# Side-chain replacements in a nanobody designed against a DUF1330 protein

The target is a DUF1330 domain-containing protein from Eudoraea, and the sequence shown may be just one domain of it.

Target: MINKSFMEVNKEHLQALAELPEDQELLMLNLLRYKDRVEETGLTGETAYKQYMMAASPFFEKVDAEIVFFGSPELMLIGPEDQELWDDILLVKYRNAGEFFKMTQAKGYPSELREQSLQDSRLIYCKPHIK

Starting nanobody: EVQLLESGGGEVQPGGSLRLSCAASGFTFSKDGMSWYRQAPGKQREWVSVIMTSGLTLYAESVKGRFTISRDNAKNTLYLQMSSLRAEDTAVYYCARLWLDDDNELQISWGQGTLVTVKP

Co-folded model of the target and the binder:
Amino acid sequence: MINKSFMEVNKEHLQALAELPEDQELLMLNLLRYKDRVEETGLTGETAYKQYMMAASPFFEKVDAEIVFFGSPELMLIGPEDQELWDDILLVKYRNAGEFFKMTQAKGYPSELREQSLQDSRLIYCKPHIK
Amino acid sequence: EVQLLESGGGEVQPGGSLRLSCAASGFTFSKDGMSWYRQAPGKQREWVSVIMTSGLTLYAESVKGRFTISRDNAKNTLYLQMSSLRAEDTAVYYCARLWLDDDNELQISWGQGTLVTVKP
Repeated sequence: MINKSFMEVNKEHLQALAELPEDQELLMLNLLRYKDRVEETGLTGETAYKQYMMAASPFFEKVDAEIVFFGSPELMLIGPEDQELWDDILLVKYRNAGEFFKMTQAKGYPSELREQSLQDSRLIYCKPHIK
Repeated sequence: EVQLLESGGGEVQPGGSLRLSCAASGFTFSKDGMSWYRQAPGKQREWVSVIMTSGLTLYAESVKGRFTISRDNAKNTLYLQMSSLRAEDTAVYYCARLWLDDDNELQISWGQGTLVTVKP
């Protein structure tokens, strides 16, 4: 049973991300758990997150990045379902950390829409083992 | 001047199909995300679907599996293929262009709309 929501960035880890070399690709793994309903709008969290993605898309398209995977976990073949079966998984590759910051720190970036849509999430930097 | 002109609306029986088109001009069509919205009588305009420049498509839950958004960049045209239509799909459907203004704020340009009526 999940008793915590982890929506705040770890500032020390954010600084470490900013110090990565410019030639280091950045793979960002999003694990998403949507709210049942967004109180401000009456939308389901999933619909609200799709609206966030729509609003973010022009910012995303200005940086060197691509969506590697976006999909719904359906069956937990090994593991605890009620803690780790996320609603969606989104994996995004950025050319480097600078591209990620250009997008997320842009004026007008719709971070509030993301926060409103999610009950819980993880955002994890992944270093690739395969070229 | 940006122009978005929808067509293809009309009356249809429940379970029927329609294809909406949106002719776009006045901007570089291939460089912007495009979306469909709808507004039923007495209700707020609601998002239906988006196609991003990457080709990623997203759908509102109420239409997923029944509606398909697509675009033809050579013809500057956005499409919405609607199938298995229901009475609750009755609305004016709007083509929309998503873009960033000079302050990097998201803006939406709207077409005039095309009416889809699904008989009860």

The site centres on a helical stretch of the target from Glu46 to Lys62. Its middle is largely nonpolar (Met53, Met54, Ala55, Pro58 and Phe59), with charged residues toward either end. The starting nanobody meets it with two of its variable loops, CDR2 and CDR3, and with framework residues, notably Tyr37 and Trp47. Numbering runs sequentially along each chain and follows no antibody scheme.

Every structure and binding outcome here is a computational prediction, and none has been measured. Each trial makes a replacement in the best design so far, initially the starting nanobody, and is compared with that design.

## Trial 1: Valine in place of Leu98

The binder's Leu98, in CDR3, rests against target Met54. With valine here, predicted binding is much weaker, and the complex is too uncertain to read contacts from. Valine is still nonpolar but is one carbon shorter, so it probably lacks the reach to fill the space beside the methionine.

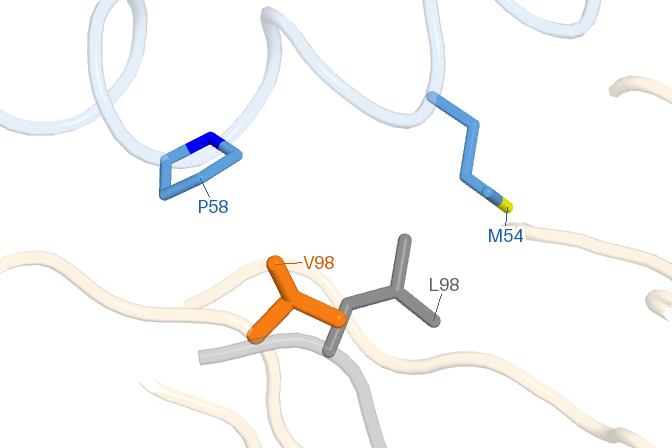
Valine (orange) in place of the binder's Leu98 (gray), with target Met54 and Pro58 in blue. Each close-up shows one of several predicted models, with close polar atoms joined by dashes; only those that persist from model to model count as bonds in the text.

## Trial 2: Threonine in place of Leu58

In CDR2, the binder's Leu58 lies against target Lys50 and Met53. Threonine brings a large predicted loss and leaves no reliable placement on the target. Leucine can cover both a methionine and the hydrocarbon stem of a lysine, which the smaller, more polar threonine likely does poorly.

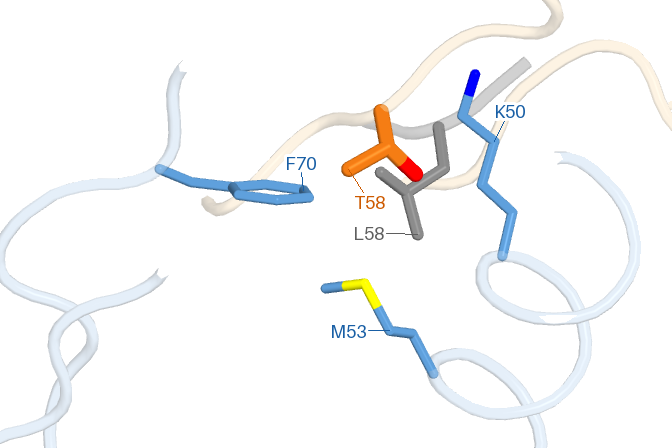
Threonine in place of the binder's Leu58, with target Lys50, Met53 and Phe70.

## Trial 3: Glutamate in place of Leu100

Leu100 of the binder's CDR3 touches target Pro58, Phe59 and Lys62. Glutamate sharply reduces predicted binding, and no dependable pose emerges. An acid could in principle pair with the lysine, but the cost of holding a charge against the proline and phenylalanine rings may outweigh that attraction.

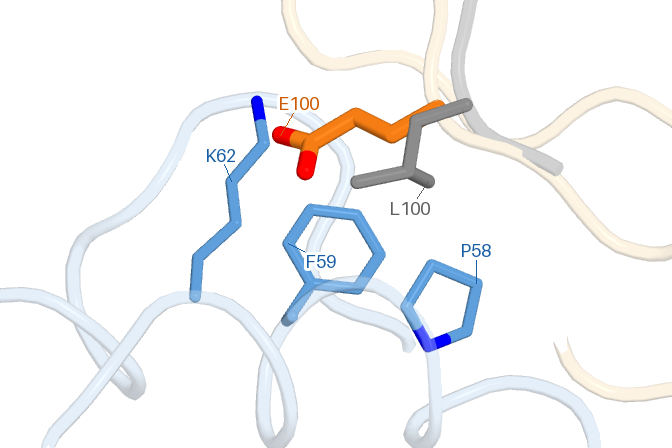
Glutamate in place of the binder's Leu100, with target Pro58, Phe59 and Lys62.

## Trial 4: Tryptophan in place of Leu106

The binder's Leu106, also in CDR3, sits against target Ala55 and Pro58. Predicted binding is far weaker with tryptophan, whose contacts cannot be assigned with confidence. Alanine and proline are compact and let a partner come close to the helix, so there may be no room for a rigid double ring.

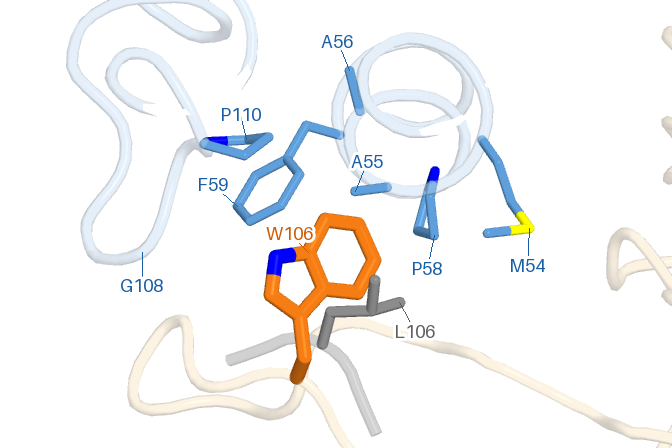
Tryptophan in place of the binder's Leu106, laid onto the earlier design's pose, with target residues including Ala55, Pro58 and Phe59.

## Trial 5: Histidine in place of Leu100

This replacement puts a polar ring where the binder's Leu100 meets target Pro58, Phe59 and Lys62. The result is a large predicted loss, with no trustworthy bound arrangement. Histidine is flat and its nitrogens favor hydrogen-bond partners, so it probably suits this mostly nonpolar patch less well than leucine does.

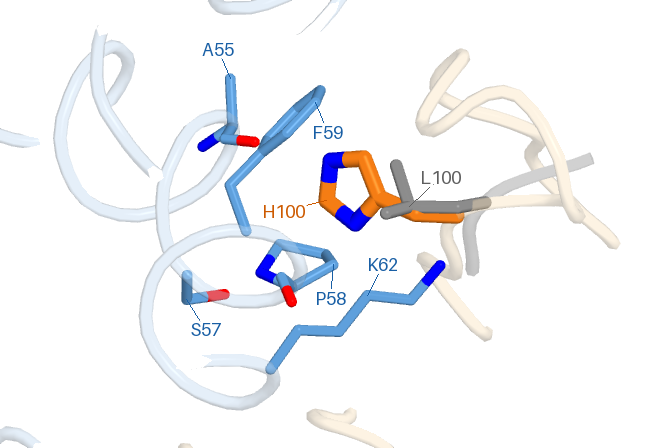
Histidine in place of the binder's Leu100, overlaid on the earlier design's pose, with target residues including Pro58, Phe59 and Lys62.

## Trial 6: Leucine in place of Tyr59

The binder's Tyr59, in CDR2, makes a backbone hydrogen bond to target Lys50. Leucine reduces predicted binding, though less severely than the preceding replacements, and the pose is uncertain. The contact does not explain this, since leucine has the same backbone groups. The tyrosine ring may help hold this part of the nanobody in shape.

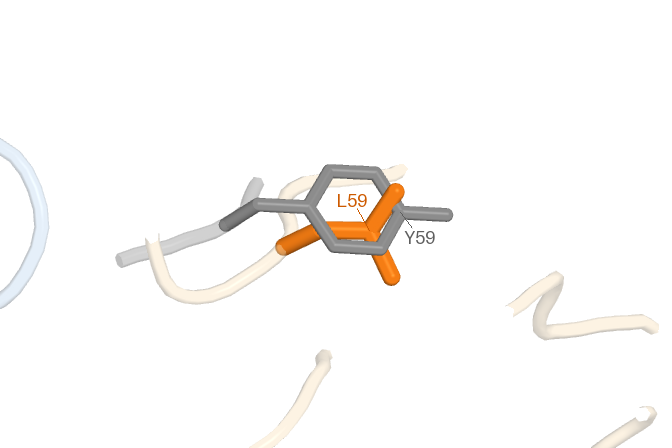
Leucine in place of the binder's Tyr59, with no target residue close enough to be drawn.

## Trial 7: Valine in place of Leu106

Here a smaller side chain takes over from the binder's Leu106 beside target Ala55 and Pro58. Predicted binding falls steeply, and the nanobody cannot be positioned reliably. Valine may be too short to reach the helix. Together with the tryptophan result, this suggests that being nonpolar is not enough here.

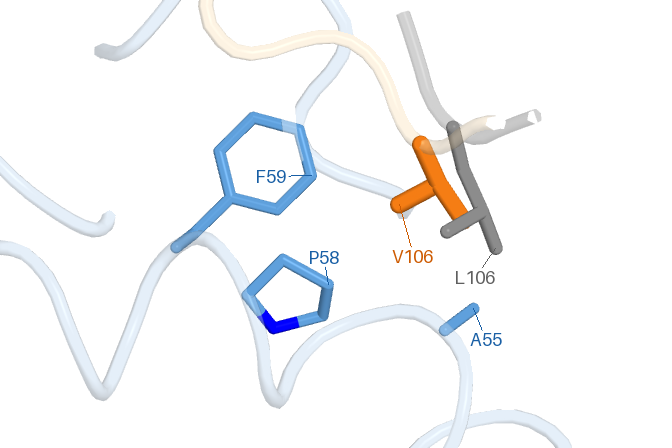
Valine in place of the binder's Leu106, laid onto the earlier design's pose, with target Ala55, Pro58 and Phe59.

## Trial 8: Tryptophan in place of Leu100

Tryptophan offers much more surface than the binder's Leu100 presents to target Pro58, Phe59 and Lys62. Predicted binding is greatly reduced, and the model gives no dependable contacts. Extra surface helps only if it fits, and this ring is plausibly too bulky.

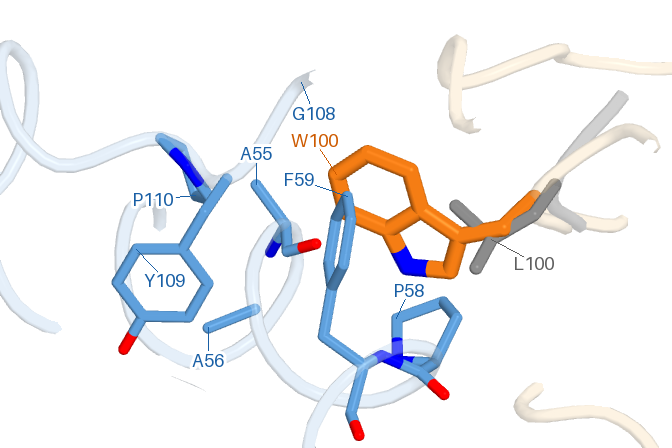
Tryptophan in place of the binder's Leu100, overlaid on the earlier design's pose, with target residues including Pro58, Phe59 and Tyr109.

## Trial 9: Asparagine in place of Leu100

Asparagine has roughly the size and branching of the binder's Leu100, but brings an amide to the spot facing target Pro58, Phe59 and Lys62. A large predicted loss follows, again without a credible pose. Because size changes little, this points to leucine's nonpolar character as part of what the position needs.

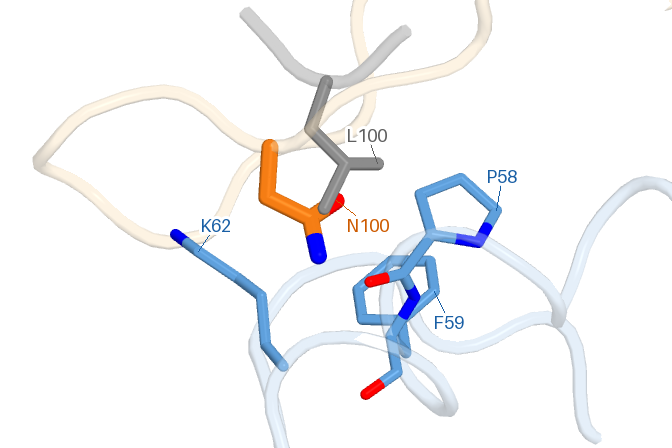
Asparagine in place of the binder's Leu100, with target Pro58, Phe59 and Lys62.

## Trial 10: Valine in place of Thr53

The binder's Thr53, in CDR2, touches target Glu61 and hydrogen-bonds to it through both backbone and side chain. Valine has nearly the same shape, with a methyl group where threonine has a hydroxyl. Predicted binding is improved, and this variant becomes the best design so far.

Val53 keeps the backbone bond and the packing against target Glu61, giving up the side-chain bond. That bond may have been worth little, since water competes for exposed polar groups, and valine may seat the loop better. The contacts alone do not account for the gain.

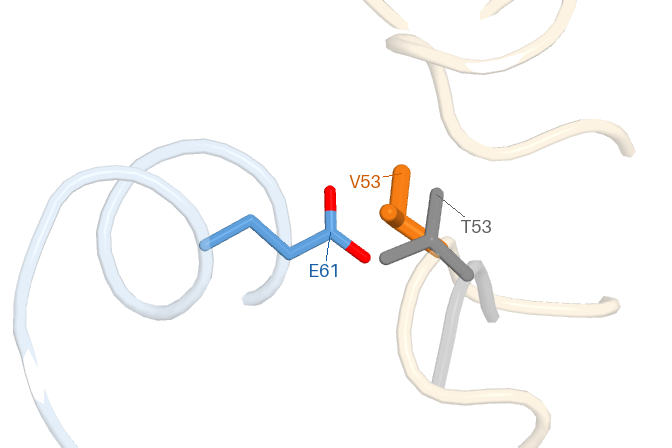
Valine in place of the binder's Thr53, with target Glu61.

## Trial 11: Aspartate in place of Asn104

In the design now carrying Val53, the binder's CDR3 residue Asn104 hydrogen-bonds to target Lys62 and touches target Lys107. With aspartate, predicted binding is stronger, and the replacement is carried forward alongside Val53.

Asp104 forms a salt bridge, a close pairing of opposite charges, with target Lys62. The likely benefit is a negative charge added near the target's lysines with almost no change in shape.

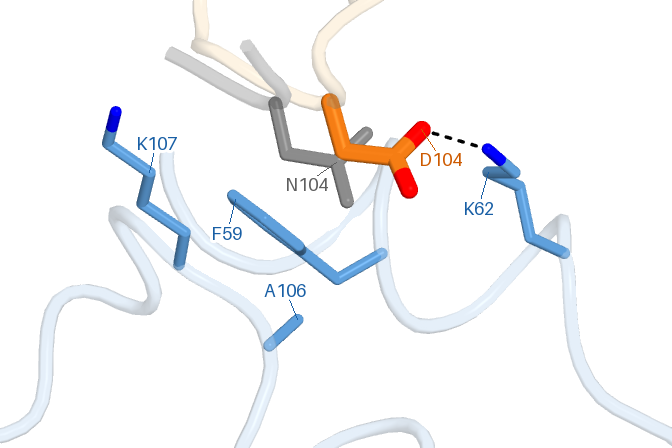
Aspartate in place of the binder's Asn104, with target Phe59, Lys62, Ala106 and Lys107.

## Trial 12: Isoleucine in place of Leu106

The binder's Leu106 still contacts target Ala55 and Pro58. Isoleucine has the same atoms but branches closer to the backbone. Predicted binding is far weaker than for the best design so far, so leucine stays.

Ile106 still touches target Ala55 but trades Pro58 for Phe59. With larger, smaller and equal-sized replacements all faring badly, leucine's particular shape against the proline appears to matter.

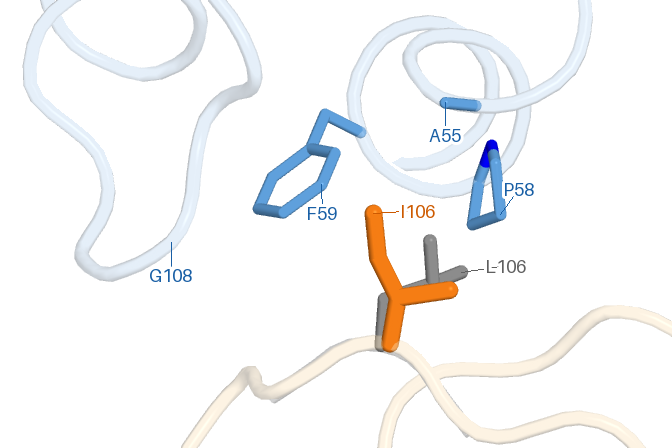
Isoleucine in place of the binder's Leu106, with target Ala55, Pro58, Phe59 and Gly108.

## Trial 13: Lysine in place of Val53

In the best design so far, the binder's Val53 leans on target Glu61, although this model lacks the earlier backbone bond. Lysine introduces a positive charge near that acid. It gives a large predicted loss, and valine is retained.

Lys53 touches target Glu61 and makes the backbone hydrogen bond, but forms no salt bridge. These contacts do not explain the loss. One possibility is that a long, flexible, charged side chain is costly where a compact one fits.

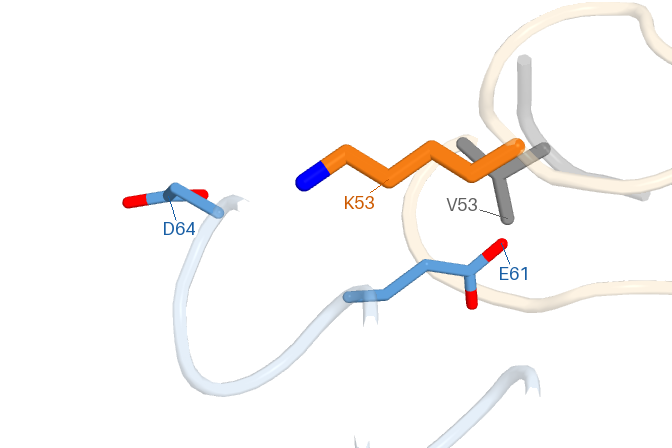
Lysine in place of the binder's Val53, with target Glu61 and Asp64.

## Trial 14: Isoleucine in place of Leu98

This trial moves the branch point of the binder's Leu98, which lies against target Met54. The outcome is a predicted gain, and Ile98 joins Val53 and Asp104 in the best design so far.

Ile98 keeps the contact with target Met54 and also reaches Pro58, which probably gives a snugger fit. Valine branches in the same way yet fares badly in trial 1, so length seems to be needed too. The same exchange has the opposite effect at binder position 106, a reminder that a conservative replacement must be judged in its surroundings.

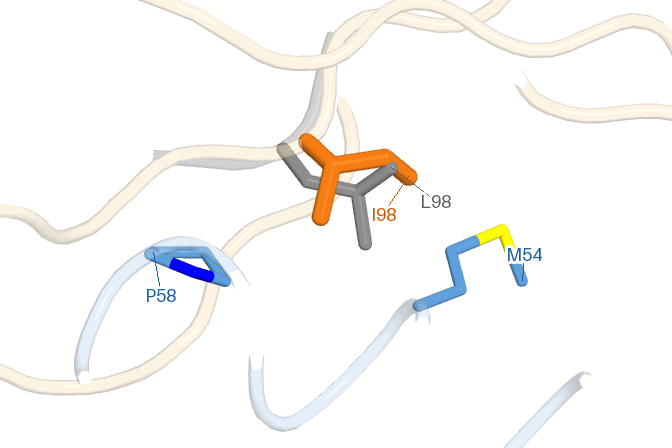
Isoleucine in place of the binder's Leu98, with target Met54 and Pro58.

## Trial 15: Tryptophan in place of Glu105

The binder's Glu105, in CDR3, forms a salt bridge with Lys107 in a target loop. Tryptophan leaves predicted binding much reduced and is not kept.

Trp105 rests against target Lys107 but cannot pair with its charge. Elsewhere, the binder's own framework Glu61 gains a hydrogen bond to target Thr44 and a contact with target Glu46, suggesting that the nanobody shifts. These additions apparently do not make up for the lost salt bridge.

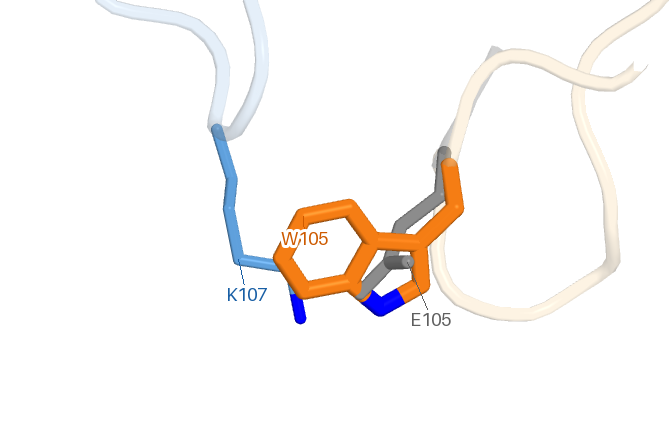
Tryptophan in place of the binder's Glu105, with target Lys107.

## Trial 16: Arginine in place of Trp99

The binder's Trp99, in CDR3, only grazes target Pro58. Arginine produces a large predicted loss, with no well-defined complex, so tryptophan remains. Such a slight contact cannot readily explain the result. The ring may brace CDR3 and position its neighbours, Ile98 and Leu100, or the added positive charge may be unfavorable near the target's lysines.

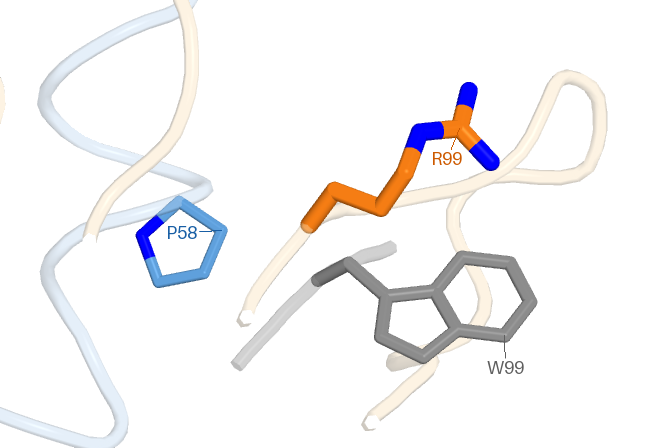
Arginine in place of the binder's Trp99, with target Pro58.

## The resulting design

The best design overall has valine in place of Thr53, isoleucine in place of Leu98 and aspartate in place of Asn104. Its predicted binding is far stronger than that of the starting nanobody, and its interface is modelled with confidence.

Final nanobody: EVQLLESGGGEVQPGGSLRLSCAASGFTFSKDGMSWYRQAPGKQREWVSVIMVSGLTLYAESVKGRFTISRDNAKNTLYLQMSSLRAEDTAVYYCARIWLDDDDELQISWGQGTLVTVKP

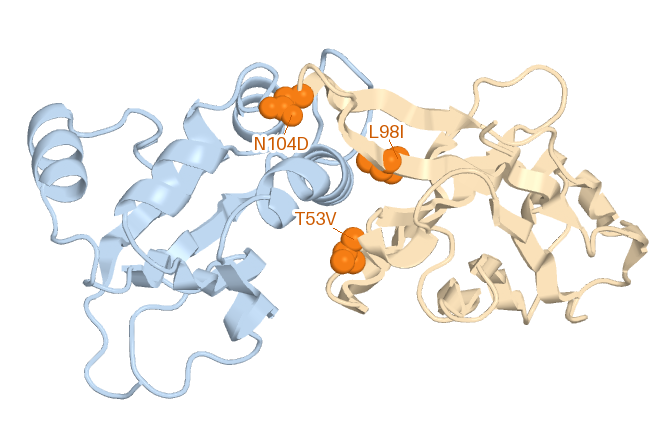
The whole final complex, with the target in pale blue, the binder in pale orange and the side chains that differ from the start as orange spheres.

## What this target wants from a binder

The predictions favor closely fitted nonpolar side chains along the middle of the helical site. In the binder's CDR3, that means Ile98 against target Met54 and Pro58, Leu100 against target Pro58, Phe59 and Lys62, and Leu106 against target Ala55 and Pro58. In CDR2, they favor Leu58 over target Lys50 and Met53, and a compact valine at position 53 beside target Glu61. The binder's Trp47, Val50 and Met52 also cover this stretch, though no trial tests them.

Near the target's lysines, the predictions favor acids on CDR3, with binder Asp104 paired to target Lys62 and binder Glu105 to target Lys107. They also favor keeping the binder's aromatic Tyr59 and Trp99, whose side chains make little direct contact.

The changes to avoid, on these predictions, are shorter side chains at binder positions 58, 98 and 106, polar or bulky ones at 100, added bulk or altered branching at 106, lysine at 53, and tryptophan in place of the acid at 105.